Biochemist: The target is large ribosomal subunit protein bL12: MNKEQILEAIKAMTVLELNDLVKAIEEEFGVTAAAPVVAGGAAAAAEEKTEFDVVLASAGAEKIKVIKVVREITGLGLKEAKEVVDNAPKALKEGVSKDEAEEIKAKLEEVGASVEVK

The starting minibinder is: SHELEDFLELAEEELREALRRDPGSVEKTIRDLADIFEDLVAEEDSEAAIERAMRRFMRIVRRFRRLARLLSQ

Here is the predicted structure of the unmutated complex.
């Protein structure tokens, strides 16, 4: 069997459909930043940030392991998690504590991903 | 490559969970897994690795389809 024959067999395996809610991977639904804003006075002093966003910058070489971790973190279904990873850079969590953000970053970096905490 | 192997482990875990939770969802889970497998095969260069992965994937699919039928009465 060659690669093309195998790919054809995989495509033929998609059967049955019960489209409950075909994944509506609408590009633009709720891209709104959850913008927790420090309603600061006009103080020019540096303000300490209390909410952080975790952004998956790149999956790295271990894409499947990253997908698994993303699913655990986000609660997404497997296919949705794969799409997030495929479309990196992509926010995984928004408005979390610094400690939580760093923990998520560490888990993803352990499997080879590049992560930004903003 | 080891991405195909990692995927096959994940696929078996996903199908076990689907079967435990709702045997009726096994077929949808297989379809989602097959879509992902297709993408991984398309990126794999080793024909030997592809063939091994395909045989294993089909074995997993057959097993879980059979189990889902038995449990769905």
């Amino acid at each position: 069997m060659n690669k093309e024959q195998i790919l054809e067999a995989i495509k033929a395996m998609t059967v049955l459909e019960l489209n409950d809610l075909v994944k509506a991977i609408e590009e633009e639904f709720g891209v709104t930043a959850a913008a927790p804003v420090v309603a600061g006075g006009a103080a020019a002093a540096a303000e300490e940030k209390t909410e952080f966003d975790v952004v998956l910058a790149s999956a790295g070489a271990e894409k499947i392991k990253v997908i698994k971790v993303v699913r655990e973190i986000t609660g997404l279904g497997l296919k949705e998690a794969k799409e997030v990873v495929d479309n990196a850079p992509k926010a995984l969590k928004e408005g979390v504590s610094k400690d939580e953000a760093e923990e998520i970053k560490a888990k993803l970096e352990e499997v080879g991903a590049s992560v930004e905490v903003k | 490559s080891h991405e195909l192997e990692d995927f096959l482990e994940l696929a078996e875990e996903e199908l076990r969970e689907a079967l435990r939770r709702d045997p009726g969802s096994v077929e949808k889970t297989i379809r989602d897994l097959a879509d992902i497998f297709e993408d991984l095969v398309a990126e794999e260069d080793s024909e030997a690795a592809i063939e091994r992965a395909m045989r294993r994937f089909m074995r997993i699919v057959r097993r879980f389809r059979r189990l889902a039928r038995l449990l769905s009465q």

All structures and binding effects here are computed predictions that experiments have yet to confirm.

What does F37M+A42W+I50Y do to the binder?

Structural biologist: Predicted binding is about unchanged, so the starting design remains the current lead. In helix 2, Phe37 touches target Ile10 and Ala42 makes a backbone hydrogen bond to target Lys3; in helix 3, Ile50 meets target Lys3 and Ile6. The binder shifts and no replacement keeps a steady contact, so the contacts hardly explain the tie.

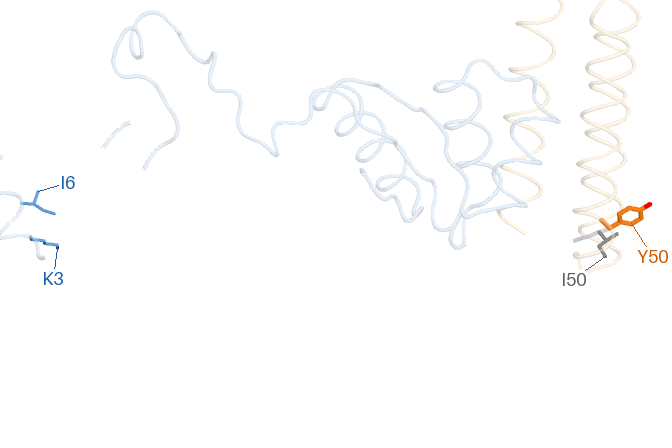
I50Y near target Lys3 and Ile6, with the old side chain gray, the new one orange and target residues blue. Throughout, dashed lines are the polar contacts of just the one model drawn; the text counts only contacts that most of the models share.

Biochemist: What about M54W?

Structural biologist: It is predicted to boost binding greatly and becomes the current lead. Met54 in helix 3 touches target Ile6 and Ile10, while tryptophan also reaches target Met1, Ala9 and Met13. Its broad ring probably buries more of this hydrophobic patch.

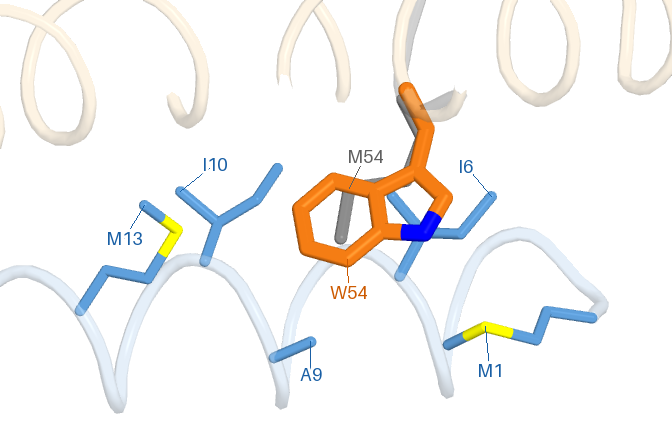
M54W among target Met1, Ile6, Ala9, Ile10 and Met13.

Biochemist: And adding A42Q+M58F?

Structural biologist: That mutant comes out behind in the prediction. Position 42 loses its backbone hydrogen bond to target Lys3, position 58 in helix 3 leaves target Met13, and the binder shifts. Either edit could be responsible.

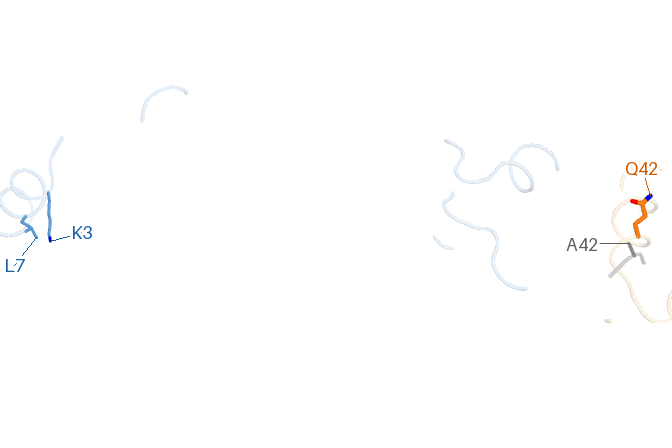
A42Q beside target Lys3 and Leu7.

Biochemist: How does D6R+F57I fare?

Structural biologist: Predicted binding is reduced. In helix 1, Arg6 turns a like-charge pairing with target Glu62 into a salt bridge, but approaches the target's positive Lys65. In helix 3, position 57 and Val61 both lose target Met13, which may outweigh the new bridge.

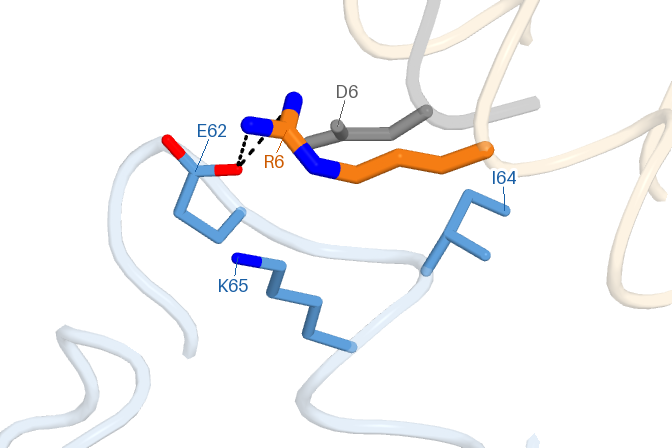
D6R with target Glu62, Ile64 and Lys65.

Biochemist: What happens with F7H+E14L+I30K?

Structural biologist: The calculation strongly disfavors it. In the current lead, Phe7 rests against target Ile64, Glu14 pairs with target Arg71, and Ile30 grazes target Met13. The mutant cannot be placed reliably, so lost packing and charge pairing are only possible causes.

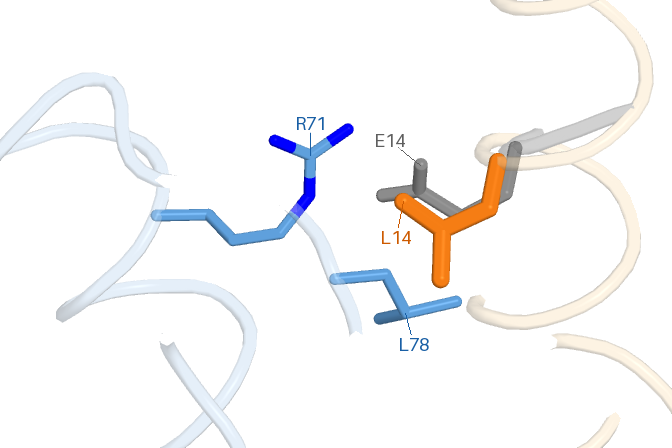
E14L overlaid on the earlier design's pose, near target Arg71 and Leu78.

Biochemist: And F57W alone?

Structural biologist: It is expected to hurt considerably. Either ring touches target Met13, but helix 2 loses contacts with target Lys63, Leu78 and Lys82. Perhaps the larger ring disturbs how the rest of the binder sits.

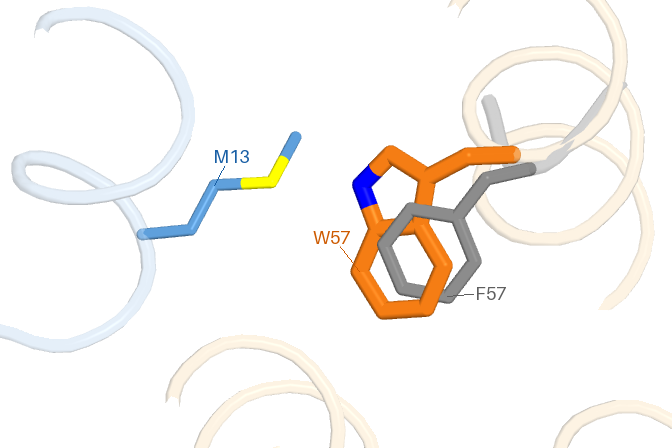
F57W beside target Met13.

Biochemist: What does E3N+L10A do?

Structural biologist: These helix 1 edits are predicted to diminish binding. Glu3 hydrogen-bonds to the backbone of target Lys63 and Ile64, whereas Asn3 merely touches the latter. Position 10 trades target Ile64 for Lys68 and Leu78, and binder Glu13 loses its salt bridge to that lysine. The lost polar bonds may matter.

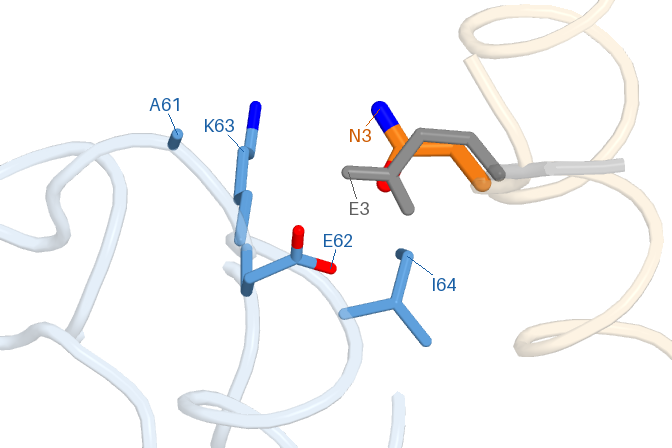
E3N near target Glu62, Lys63 and Ile64.

Biochemist: How about L10K+I36L+E44D?

Structural biologist: It falls far behind in the prediction. Beforehand, Leu10 touches target Ile64, Ile36 meets target Leu78 and Lys82, and loop residue Glu44 makes a backbone hydrogen bond to target Lys3. No trustworthy arrangement emerges afterward, leaving the cause unresolved.

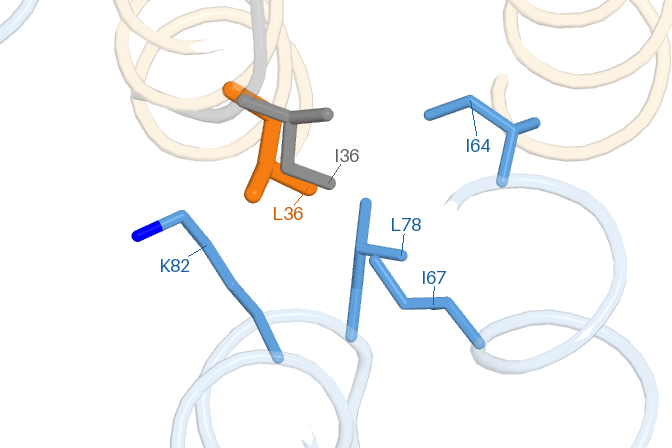
I36L overlaid on the earlier design's pose, with target Ile64, Ile67, Leu78 and Lys82.

Biochemist: And E14M+D35A+W54L?

Structural biologist: Predicted binding is sharply reduced. The binder shifts, and positions 14 and 35 exchange salt bridges with target Arg71 and Lys82 for packing elsewhere. Leu54 retains only target Ile6 from the tryptophan's patch, a plausible cost, though not an isolated one.

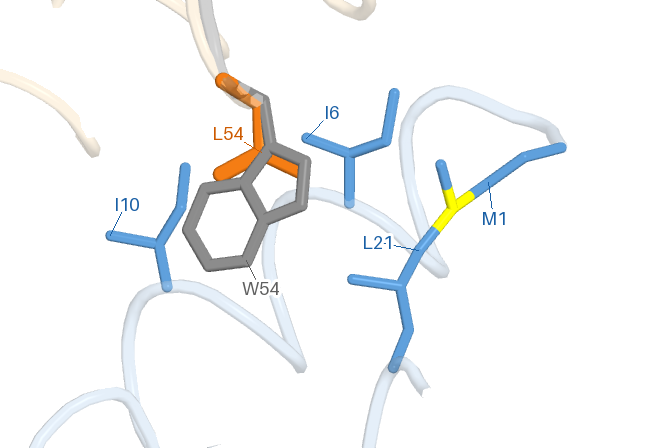
W54L near target Met1, Ile6, Ile10 and Leu21, with the old binder overlaid on the new pose.

Biochemist: What comes of D32Y+E51V?

Structural biologist: It is heavily disfavored by the calculation. Asp32 in helix 2 lies against target Leu78, while Glu51 in helix 3 only brushes target Met1 and Ile6. The mutant's placement is too uncertain to explain the drop.

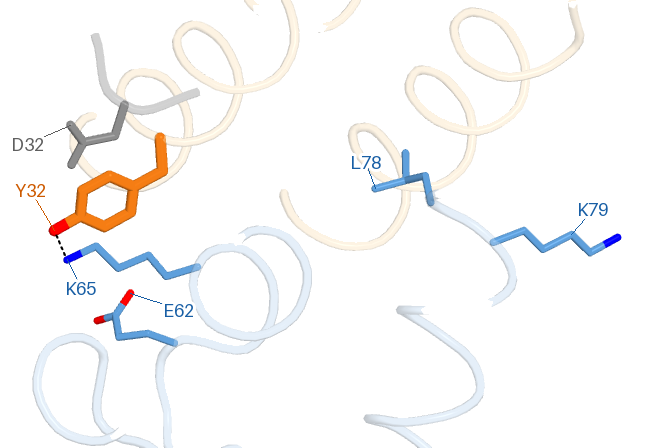
D32Y with target Glu62, Lys65, Leu78 and Lys79.

Biochemist: And F37V+E38D?

Structural biologist: That pair is expected to hurt badly. Phe37 and Glu38 both contact target Ile10, and Glu38 also reaches target Lys11. The binder docks differently, with neither replacement holding a contact, possibly because both are shorter.

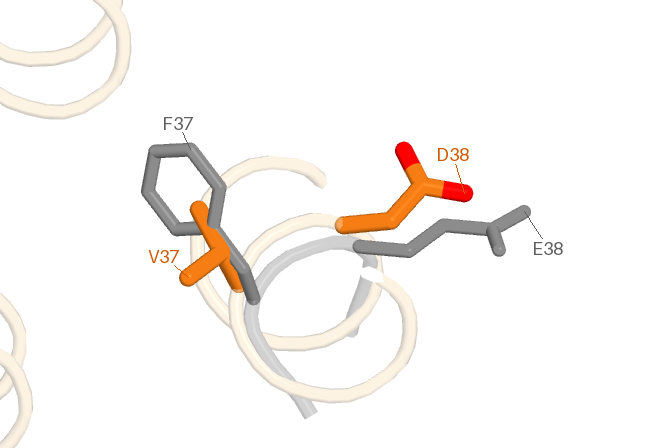
F37V+E38D, with the old binder overlaid on the new pose.

Biochemist: What about D39Y+E51D?

Structural biologist: Predicted binding is reduced. Asp39 in helix 2 forms salt bridges with target Lys63 and Lys82; Tyr39 instead lies against target Lys68 and Arg71 in a shifted pose. Position 51 stays marginal, making the lost charge the likelier cause.

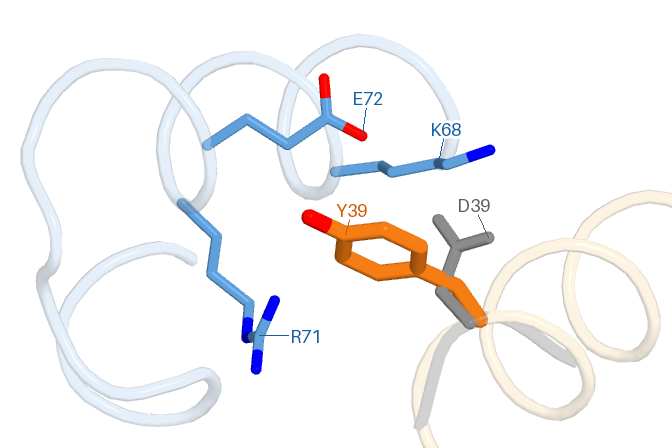
D39Y near target Lys68, Arg71 and Glu72, with the old binder overlaid on the new pose.

Biochemist: How does D35Y+I36W do?

Structural biologist: It comes out far behind in the prediction. Position 35 gives up its salt bridge with target Lys82 to touch target Thr14. Trp36 also leaves that lysine, keeping target Leu78 and adding Ile64, Ile67 and Lys68. The binder shifts, suggesting that the combined bulk fits poorly despite the wider contact.

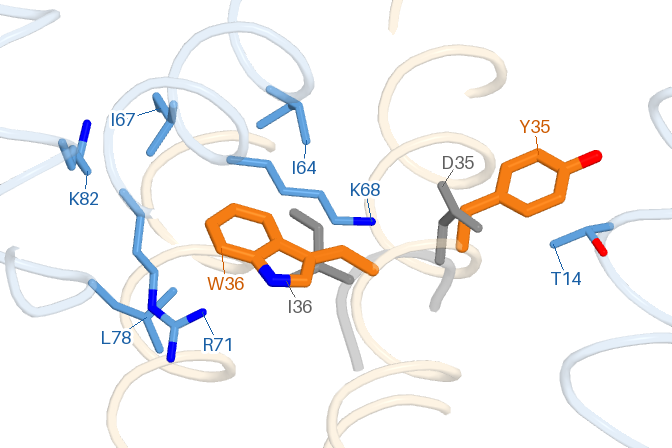
D35Y+I36W with target Thr14, Ile64, Ile67, Lys68, Leu78 and Lys82.

Biochemist: And D6L by itself?

Structural biologist: The calculation disfavors it. Leucine removes the like-charge pairing with target Glu62, keeps target Ile64 and adds Lys65. However, helix 2 loses contacts, including the salt bridge from Asp39 to target Lys63, which may outweigh the local relief.

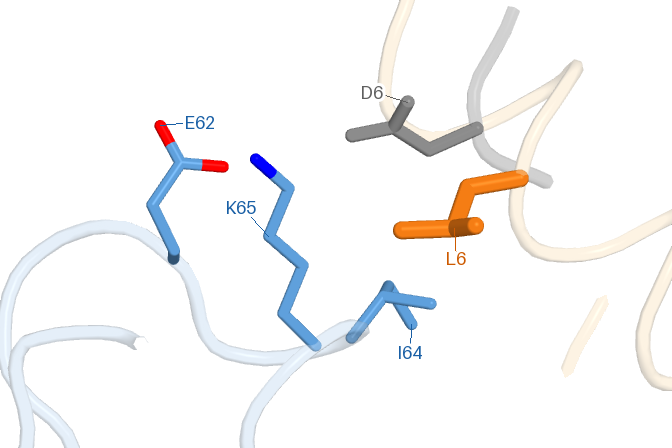
D6L beside target Glu62, Ile64 and Lys65.

Biochemist: What does L10F+A42E give?

Structural biologist: Predicted binding is improved, making this the current lead. Where Leu10 touches only target Ile64, Phe10 also reaches Ile67, Lys68 and Leu78. Glu42 keeps the backbone hydrogen bond to target Lys3 and adds packing against target Leu7. Fuller coverage of either hydrophobic patch could account for the gain.

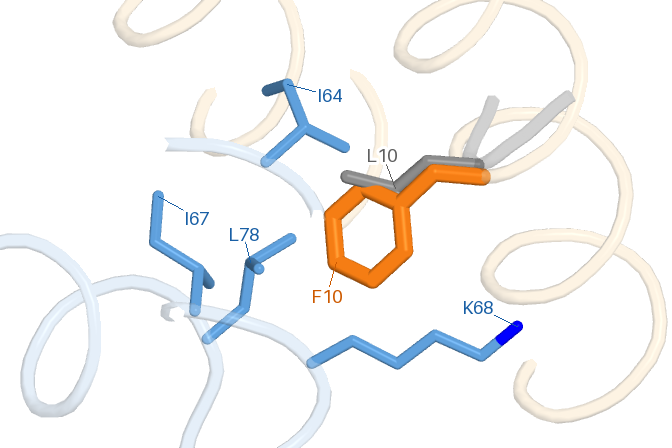
L10F among target Ile64, Ile67, Lys68 and Leu78.

Biochemist: And D6A+E44D+E51R?

Structural biologist: It is predicted to diminish binding greatly. Ala6 still touches target Ile64, and Arg51 has no steady partner. Binder positions 44 and 41 both lose backbone hydrogen bonds to target Lys3, which may loosen the end of helix 2.

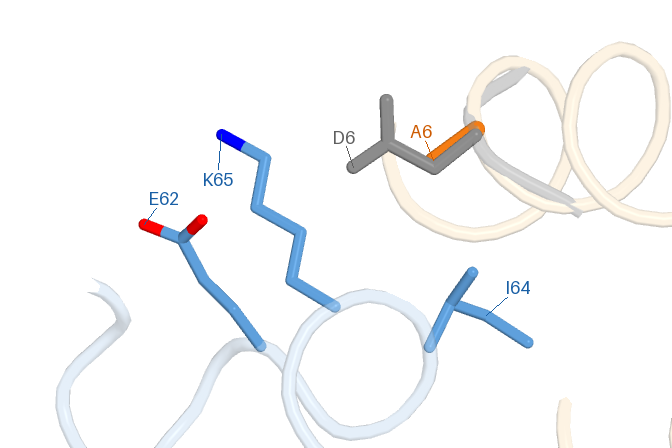
D6A near target Glu62, Ile64 and Lys65.

Biochemist: What about E12T+D35A+E38A?

Structural biologist: This mutant comes out ahead in the prediction and becomes the current lead. Position 12 has no steady contact either way. Position 35 trades its salt bridge with target Lys82 for packing against target Lys68, and Ala38 only skims target Ile10 and Lys11, where glutamate packs. The binder shifts, taking Glu3 from target Glu62 to a salt bridge with target Arg71. Smaller side chains may permit a better seating, but that bridge also appears in losing mutants, so it cannot be the whole explanation.

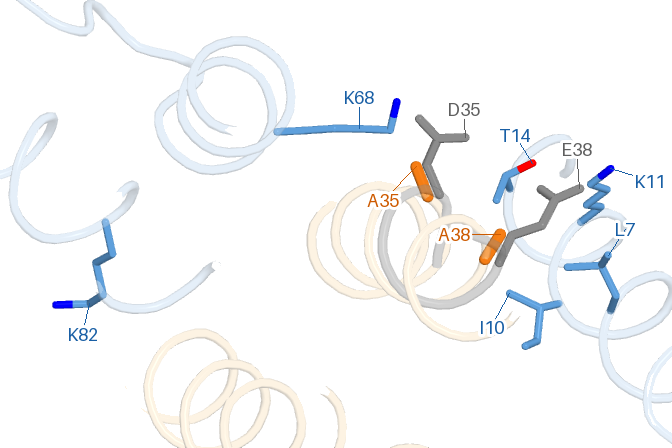
D35A+E38A with target Leu7, Ile10, Lys11, Thr14, Lys68 and Lys82.

Biochemist: How does E14N+I36F+W54F compare?

Structural biologist: Predicted binding is essentially unchanged, and the current lead stays. Position 14 loses its salt bridge, now with target Lys63, while Phe36 adds target Ile67 and Arg71. Phe54 covers much of the tryptophan's patch, swapping target Met13 for Met1. Gains and losses may cancel.

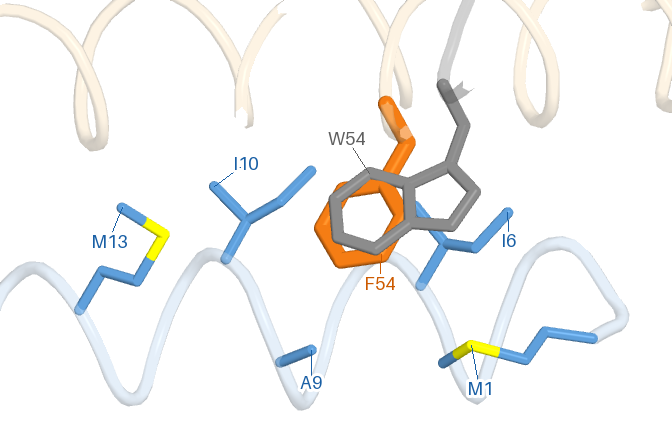
W54F among target Met1, Ile6, Ala9, Ile10 and Met13.

Biochemist: And R31E?

Structural biologist: It is expected to hurt severely. Arg31 in helix 2 lies against target Thr14 and Leu16, whereas glutamate scarcely reaches that region. The binder shifts, returning Glu3 to target Glu62. Arginine's length or charge may help hold the newer pose.

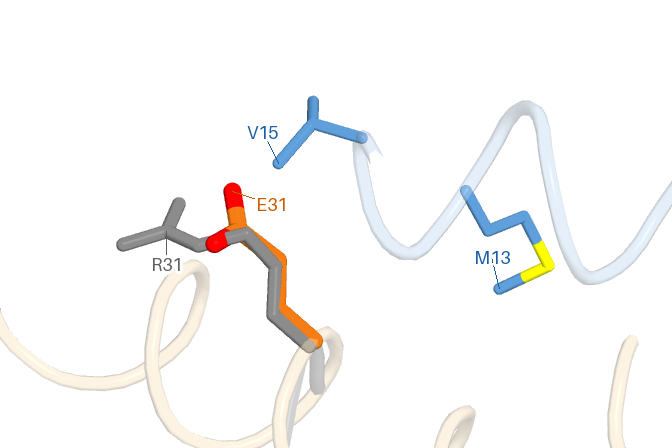
R31E near target Met13 and Val15, with the old binder overlaid on the new pose.

Biochemist: Which design is best overall?

Structural biologist: The one carrying L10F+E12T+D35A+E38A+A42E+M54W, with a confidently modelled interface and far better predicted binding than the start: SHELEDFLEFATEELREALRRDPGSVEKTIRDLAAIFADLVEEEDSEAAIERAWRRFMRIVRRFRRLARLLSQ

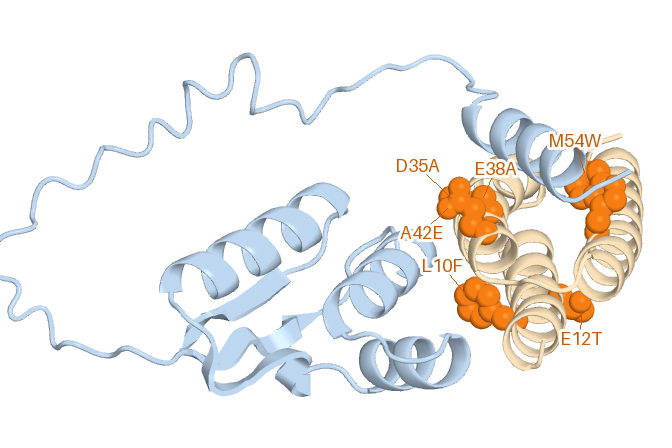
The final complex, with the target pale blue, the binder pale orange and side chains that differ from the start as orange spheres.

Biochemist: What does this target want from a binder?

Structural biologist: The predictions favor covering two hydrophobic patches. For the one around target Ile6, Ile10 and Met13, they favor an aromatic at binder position 54: tryptophan gives the only gain traced to a single edit, and phenylalanine appears tolerated. Binder Phe37, Phe57 and Met58 fill out this patch, with Arg31 alongside. The other, around target Ile64, Ile67 and Leu78, takes the binder's hydrophobic Phe7, Phe10, Leu33 and Ile36.

Around these, the favored design sets acids against the target's basic side chains. Binder Glu3, Asp6, Glu14, Asp39 and Glu42 pair with target Arg71, Lys79, Lys63, Lys68 and Lys11, respectively, and binder Glu44 makes a backbone hydrogen bond to target Lys3. Alanines suit binder positions 35 and 38, at least together with Thr12.

The clearest things to avoid are F57W, R31E and, less severely, D6L, each disfavored alone. Mutants that shorten Glu44 or put leucine at position 54 also fare poorly in the predictions, although other edits accompany them.